# A nanobody against a strand and helix of an archaeal protein

How can a binder grip a site where an exposed strand, with backbone groups in need of hydrogen bonds, lies beside a helix that mixes greasy, polar and acidic side chains? That is the problem posed by the archaeal UPF0235 protein CXT67_07915, shown here as what may be a single domain. All structures and binding effects below come from computation, not measurement, and may be mistaken.

Target: MTAMTDINDVVTQSSSGDVSIAVELQPSSSTMGISGINEWRHRLQVKVTSPALKGAANQDLINLMSDFFGLPNSSVKLDSGAKDRRKRILLSDISLKLVIEKLEQYLANQYGSREGE

Starting nanobody: QVQLQESGGGLVQAGGSLRLSCAASGTTGGFRYAGWYRQAPGKERELVASIFNRTSEYYADSVKGRFTISRDNAKNTVYLQMNSLKPEDTAVYYCAVSIRIASSSFIFRLYWGQGTQVTVSS

Folding the sequences together gives this model.
């Protein structure tokens, strides 16, 4: 049985009050979306279709998070990892509690584990 | 079964304009992401423009200010308006759209068109 992921290892609140999410981004994928959690590295797994060139994959990430959380794009920033698959994004104008609730609800529907692609 | 129909390609002189269309059928939902990619002979396919939802647009630096992506949700169609065309824009243009796998999922599968040739003569 896979241990339940502690979402608090993935999502934290920054000193500014923004919500920080650790992300592992897979560019150039045939799917896009939130695919799961890397429990070993404590990162949200996100797939995007754009290549990792000229910021396109980073923009896809921002758009997906904006869409998932119901935020305007201006409330989602790439904080670190511009050229690294391991990214950190900052969300403004949303509470830590709501971010955790939305992710936990979504991930629970995925049965706590996932089929690989 | 999802199908994409591209149209609007052709031969045009430098400085001219073309409008590409990509109509999606065989889906019960609209697409969330749509993009136009291009591939010139001997080069890798590159993202030219994309639109996420209704308003979040991306453009490659080489086309910014000249190309405009748009969508018509009633027709499940995405467009690429290409103005001030240059010989360097010559390529096969592919549309790609994403469609949600299931209603409770935040996972979208990407579908590709067959491509339409754009040739810009000097």
């Amino acid at each position: 049985m896979t241990a339940m992921t502690d979402i608090n290892d993935v999502v934290t609140q920054s000193s500014s009050g923004d919500v920080s999410i650790a992300v592992e981004l897979q560019p150039s994928s045939s799917t896009m979306g939130i695919s799961g959690i890397n429990e070993w590295r404590h990162r949200l797994q996100v797939k995007v279709t754009s290549p990792a060139l000229k910021g396109a994959a980073n923009q896809d990430l921002i758009n997906l998070m904006s869409d998932f959380f119901g935020l305007p794009n201006s409330s989602v920033k790439l904080d670190s990892g511009a050229k690294d698959r391991r990214k950190r994004i900052l969300l403004s104008d949303i509470s830590l509690k709501l971010v955790i609730e939305k992710l936990e609800q979504y991930l629970a529907n995925q049965y706590g584990s996932r089929e690989g692609e | 079964q999802v199908q994409l129909q591209e149209s609007g390609g052709g031969l045009v002189q430098a400085g001219g304009s073309l409008r590409l269309s990509c109509a999606a059928s065989g889906t019960t939902g609209g697409f969330r992401y749509a993009g136009w990619y291009r591939q010139a002979p001997g080069k890798e396919r590159e993202l030219v423009a994309s639109i996420f939802n209704r308003t979040s647009e991306y453009y490659a630096d080489s086309v910014k200010g000249r190309f405009t992506i748009s969508r018509d949700n009633a027709k499940n169609t995405v467009y690429l308006q290409m103005n001030s065309l240059k010989p360097e824009d010559t390529a096969v243009y592919y549309c790609a759209v994403s469609i949600r796998i299931a209603s409770s999922s935040f996972i979208f599968r990407l579908y590709w068109g067959q491509g339409t040739q754009v040739t810009v003569s000097s």

Numbering runs sequentially along each chain, with no antibody scheme. At the start, the nanobody's CDR3 pairs backbone to backbone with the target's S30, M32 and I34. CDR2 lies against the helix carrying the target's A56, N63, L64 and D67, and CDR1 reaches the target's M32 and D67. Every mutation is in the binder, and each step builds on, and is compared with, the best design so far.

## CDR3 along the strand

Is predicted binding preserved in the F106Y+I107R variant? No, it is reduced. The binder's F106 normally nestles among the target's I34, L64, D67, F68 and Y106, while its I107 rests on the target's G33 and S35. The variant adds a hydroxyl and a positive charge here, but has no reliable pose to show which matters.

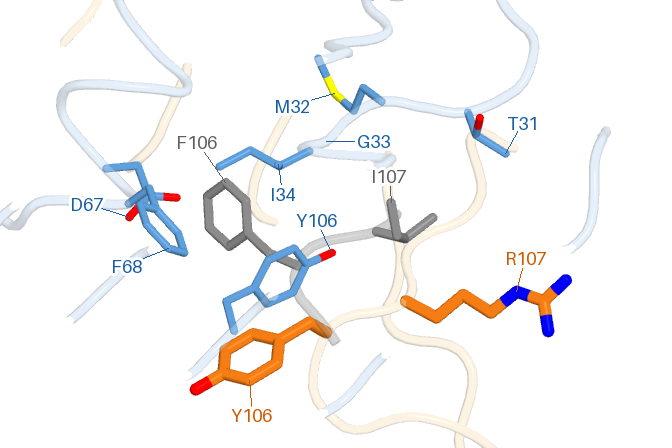
F106Y+I107R laid onto the earlier design's pose near the target's I34, F68 and Y106, with old side chains gray, new ones orange and target residues blue. Only one of the repeated predictions is pictured each time, with dashes for its possible hydrogen bonds; the discussion ignores those that don't recur across predictions.

Should L110I make a better, worse or equivalent binder? A worse one, by prediction. The binder's L110 touches the target's T49 and shares a backbone hydrogen bond with the target's S30. Isoleucine branches closer to the backbone and may fit this end of the pairing poorly, though the variant's placement is too uncertain to confirm it.

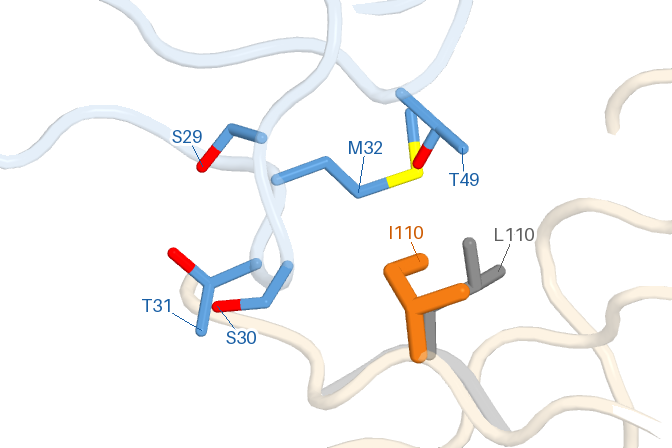
L110I beside the target's S30 and T49.

How does T55R+I107R change predicted affinity? It probably lowers it. The binder's T55, in CDR2, has no lasting target contact, and its I107 again gives way to a long, charged side chain beside the target's G33 and S35. No dependable pose emerges. I107R is common to both weakened pairs, which makes it a suspect without isolating it.

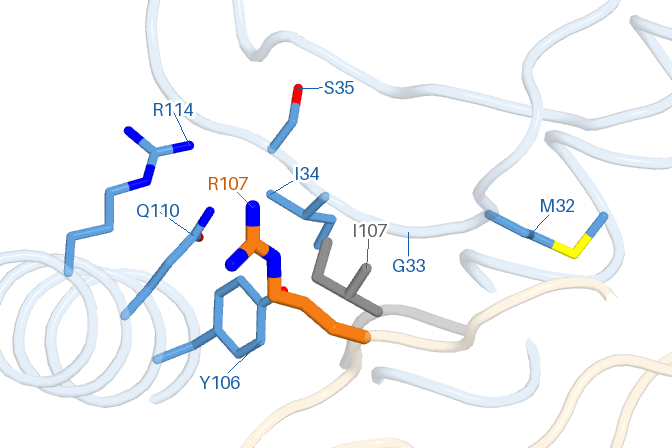
I107R near the target's G33, S35 and Y106.

What does G29S+F108L do to the modelled interaction? It diminishes it. The binder's G29, in CDR1, makes no steady contact, whereas its F108 lies against the target's M32 and pairs with that residue's backbone. Losing either glycine's flexibility or the aromatic ring could be responsible, and the variant cannot be placed well enough to tell.

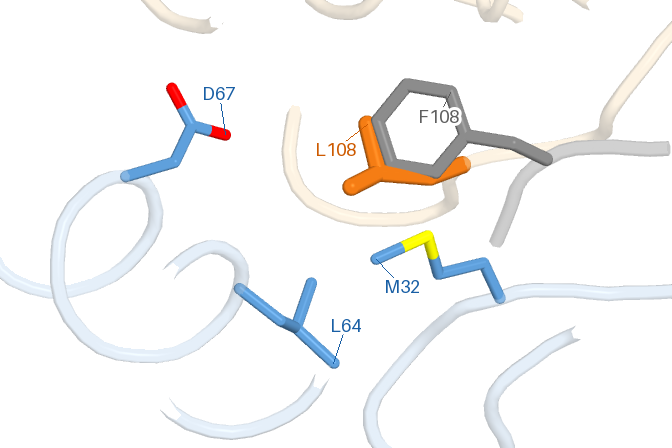
F108L near the target's M32, L64 and D67.

Is predicted binding preserved with F106Y alone? Yes, essentially. Tyrosine keeps the packing and the backbone bond to the target's I34, and adds hydrogen bonds to the target's D67 and the backbone of L64. These may merely repay the cost of taking a hydroxyl out of water. The earlier loss with F106Y+I107R thus seems to involve the arginine. The starting design remains the best design so far.

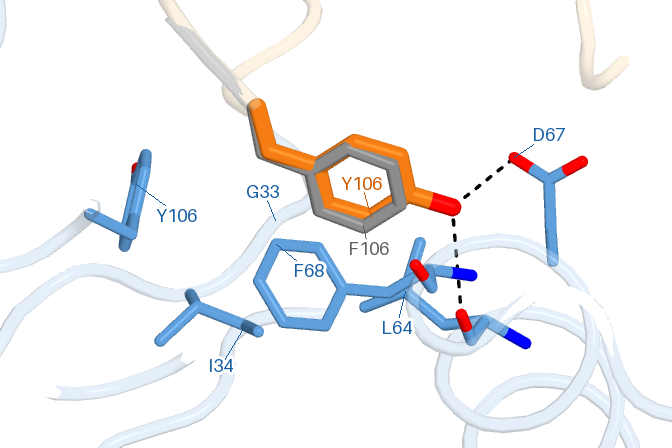
F106Y among the target's I34, L64, D67, F68 and Y106.

## The helix face and its rim

Should R32K make a better, worse or equivalent binder? A far better one, by prediction. In CDR1, lysine packs and forms a salt bridge with the target's D67, just as arginine does. The differences lie elsewhere: the binder's framework L47 now meets the target's P51, its D61 forms a salt bridge with the target's K54, and its S56 trades a hydrogen bond to the target's N73 for one to Q59. The slimmer lysine may let the whole nanobody settle more closely. R32K is carried forward.

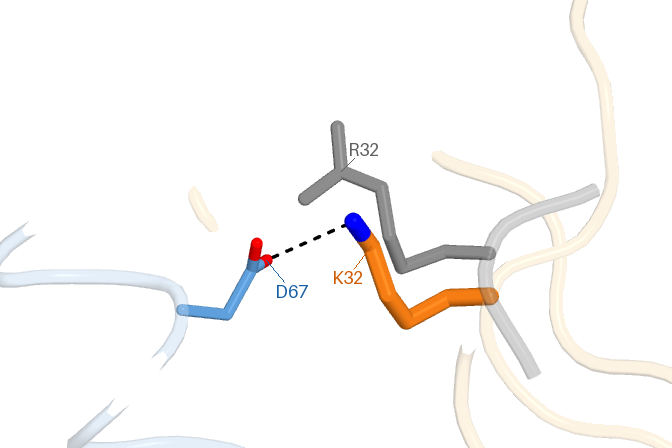
R32K beside the target's D67.

How does Y58N change predicted affinity? It probably lowers it sharply. The binder's Y58, in CDR2, covers the target's K54 and A56, while the small, polar asparagine holds on to nothing. The binder's S56 also loses its hydrogen bond to the target's Q59, suggesting that the ring helps seat this part of the loop.

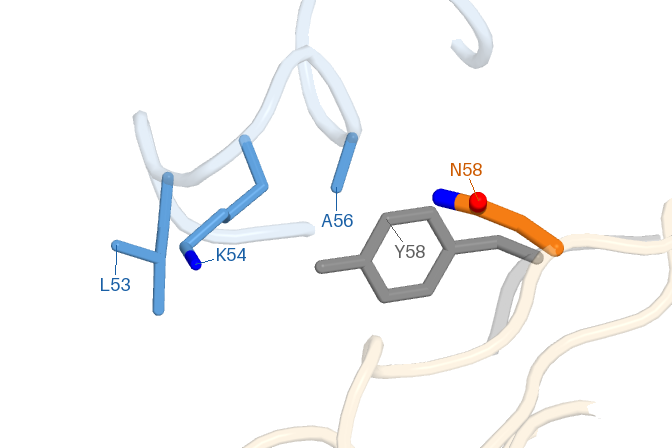
Y58N near the target's L53, K54 and A56.

What does S104N do to the modelled interaction? It leaves it about the same. The binder's S104, in CDR3, only grazes the target's Y106, and asparagine brushes the target's N109 and Q110 as well. Elsewhere, the binder's N53 gains a hydrogen bond to the target's D67 while its S56 loses the one to Q59. This rim position seems to accept either polar residue, and serine stays for now.

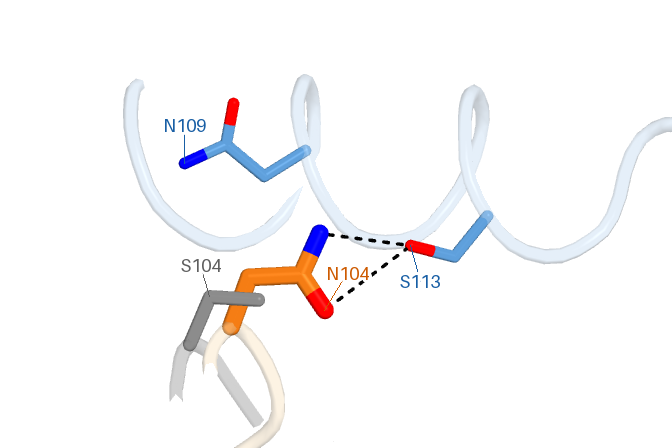
S104N near the target's N109 and S113.

Is predicted binding preserved in the F52Y+Y58E variant? No, it is greatly reduced, and no convincing pose remains. The binder's F52 normally sits against the target's M32, N63 and L64, where a hydroxyl could be awkward to bury. Glutamate, meanwhile, removes the binder's Y58 ring from the target's K54 and A56. The Y58N result suggests that this alone could be costly, so the effect of F52Y remains unknown.

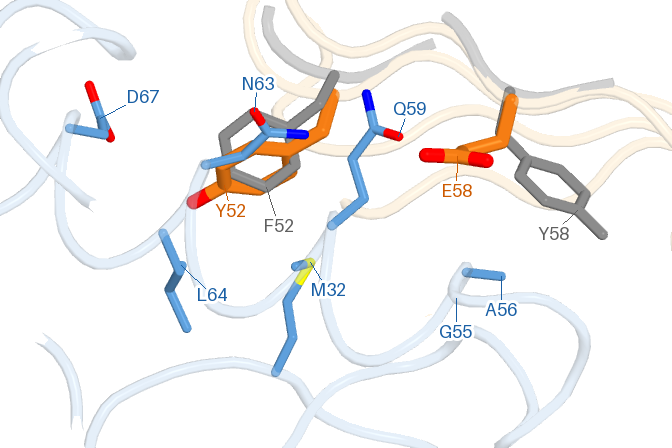
F52Y+Y58E laid onto the earlier design's pose near the target's M32, A56, N63 and L64.

## Between the helix and the strand

Should Y33R+I107V make a better, worse or equivalent binder? A better one, by prediction. The binder's Y33, in CDR1, packs against the target's M32 and T49. Arginine keeps the M32 contact, hydrogen-bonds to the target's T49 and S50, and forms a salt bridge with its D60. Valine retains isoleucine's contact with the target's T31 but gives up G33 and S35, and the binder's K32 now also reaches the target's M32.

Arginine's long stem and charged tip suit a spot where methionine lies near an acid. That is a plausible source of the gain, but neither mutation is tested alone. Both are carried forward.

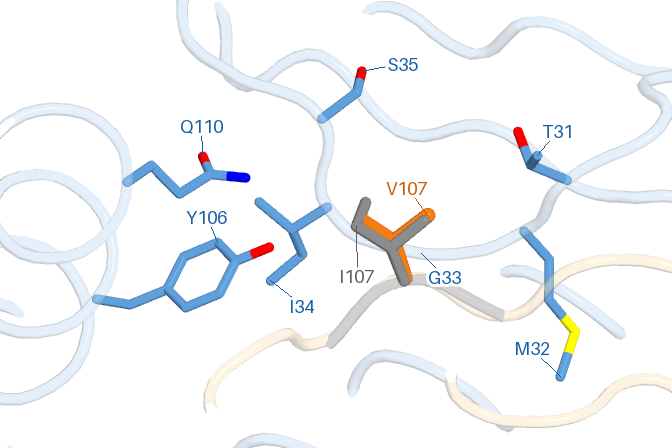
I107V near the target's T31, G33 and S35.

How does Y58N change predicted affinity in this new background? It probably lowers it. The binder's Y58 now rests on the target's A56 and Q59, and asparagine keeps neither contact. Hydrogen bonds to the target's Q59 from the binder's S56 and the backbone of its E57 vanish too, again suggesting that the ring supports its neighbours.

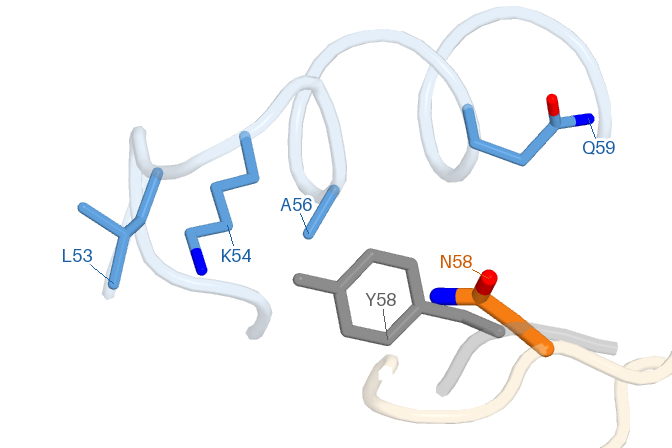
Y58N near the target's A56 and Q59.

What does S104N+R109Q do to the modelled interaction? It enhances it. At binder position 104, asparagine skims the target's Y106 much as serine does. Further along CDR3, the binder's R109 hardly meets the target's S30 and T31, but glutamine hydrogen-bonds to the S30 backbone. Its shorter, neutral side chain may suit the end of the strand pairing. S104N alone was neutral in an earlier background, so R109Q is the likelier contributor, though it is not isolated. Both join the best design so far.

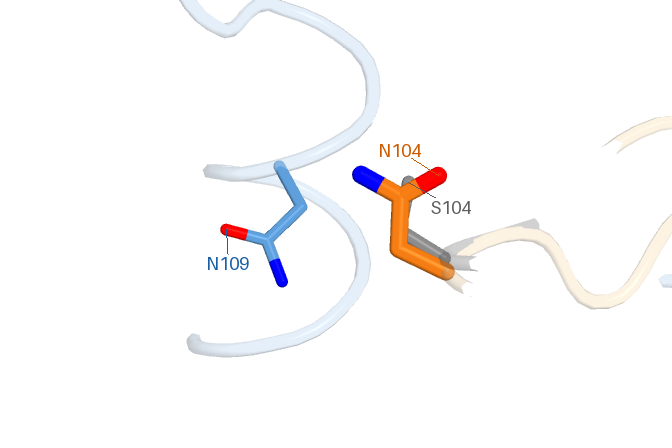
S104N beside the target's N109.

## The strand edge and CDR2

Is predicted binding preserved with F108L alone? No, it is greatly reduced. Leucine still touches the target's M32 and keeps the backbone bond, but the binder's K32 loses its packing on the target's M32 and D67, and its F52 slips off the target's L64. The broad phenyl ring appears to hold the surrounding cluster together, which may also explain the loss with G29S+F108L.

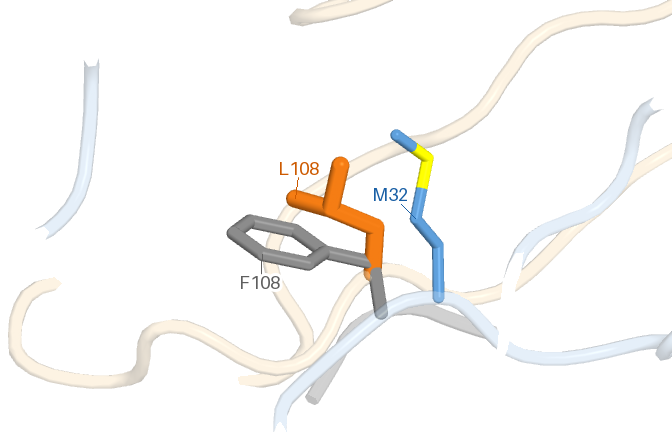
F108L beside the target's M32.

Should V107R make a better, worse or equivalent binder? A roughly equivalent one, by prediction. Valine packs on the target's T31, whereas arginine drifts loosely over the target's M32 to S35, Y106 and Q110. Arginine is therefore tolerated here, and the earlier losses with I107R may reflect the starting background or the accompanying mutations. Valine stays.

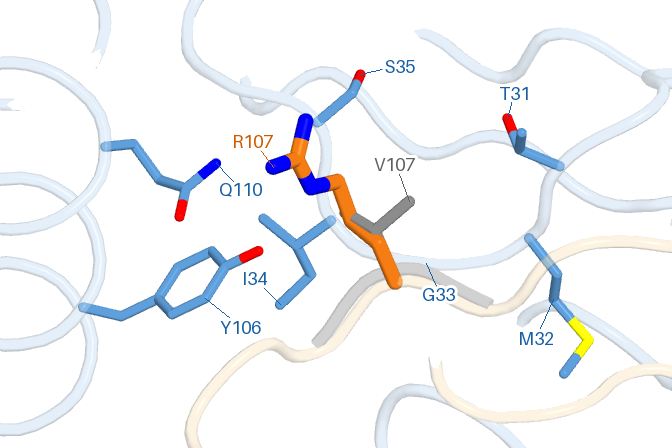
V107R near the target's T31, G33, S35 and Y106.

How does Y58N change predicted affinity with the revised CDR3 in place? It probably lowers it again. The binder's Y58 presses on the target's A56, which asparagine only just reaches. No other contact is lost this time, so the ring's cover of this small hydrophobic side chain seems valuable in itself.

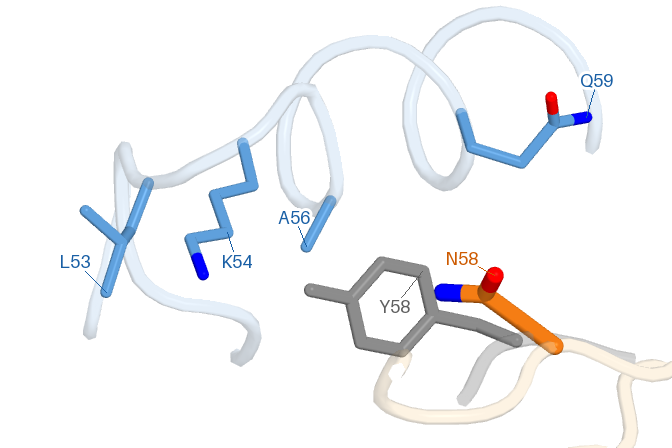
Y58N near the target's K54, A56 and Q59.

What does S56Y do to the modelled interaction? It diminishes it. The binder's S56 hydrogen-bonds to the target's Q59 and N63. Tyrosine packs against both but keeps a hydrogen bond only to Q59. These amides seem better served by a small hydroxyl partner than by extra bulk, and serine is retained.

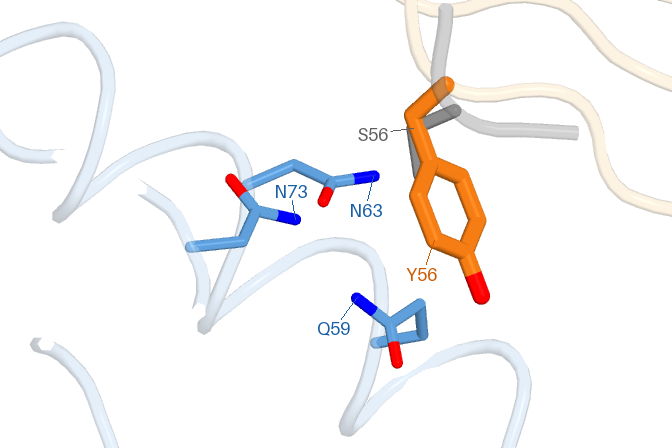
S56Y near the target's Q59, N63 and N73.

## The whole interface

The best design overall carries R32K+Y33R+S104N+I107V+R109Q. It is predicted to bind far better than the start, with a confidently modelled interface.

Final nanobody: QVQLQESGGGLVQAGGSLRLSCAASGTTGGFKRAGWYRQAPGKERELVASIFNRTSEYYADSVKGRFTISRDNAKNTVYLQMNSLKPEDTAVYYCAVSIRIASNSFVFQLYWGQGTQVTVSS

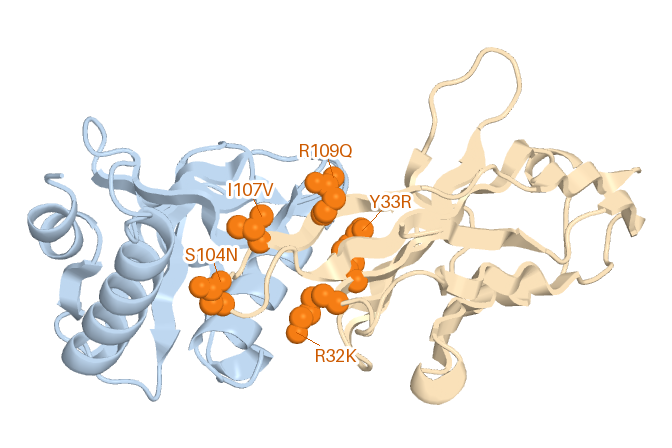
The final complex, with the target pale blue, the binder pale orange and side chains that differ from the start as orange spheres.

What does this target want from a binder? Along the strand, the predictions favor backbone pairing through binder positions 106, 108 and 110, with phenylalanine or tyrosine at 106, phenylalanine at 108 and leucine at 110. The binder's F108 and F52 both meet the target's M32, the hub of the packing.

Along the helix, they favor lysine over arginine at binder position 32 for the target's D67, a small serine at 56 for its Q59 and N63, and tyrosine at 58 over its A56. The binder's framework L47 and D61 extend the contact to the target's P51 and K54. Arginine at binder position 33, facing the target's D60, and glutamine at 109, facing its S30, are also favored, though each is supported only as part of a pair.

Binder positions 104 and, in the later design, 107 are more forgiving. The predictions argue against giving up the rings at binder positions 58 and 108, putting isoleucine at 110, or crowding 56 with tyrosine.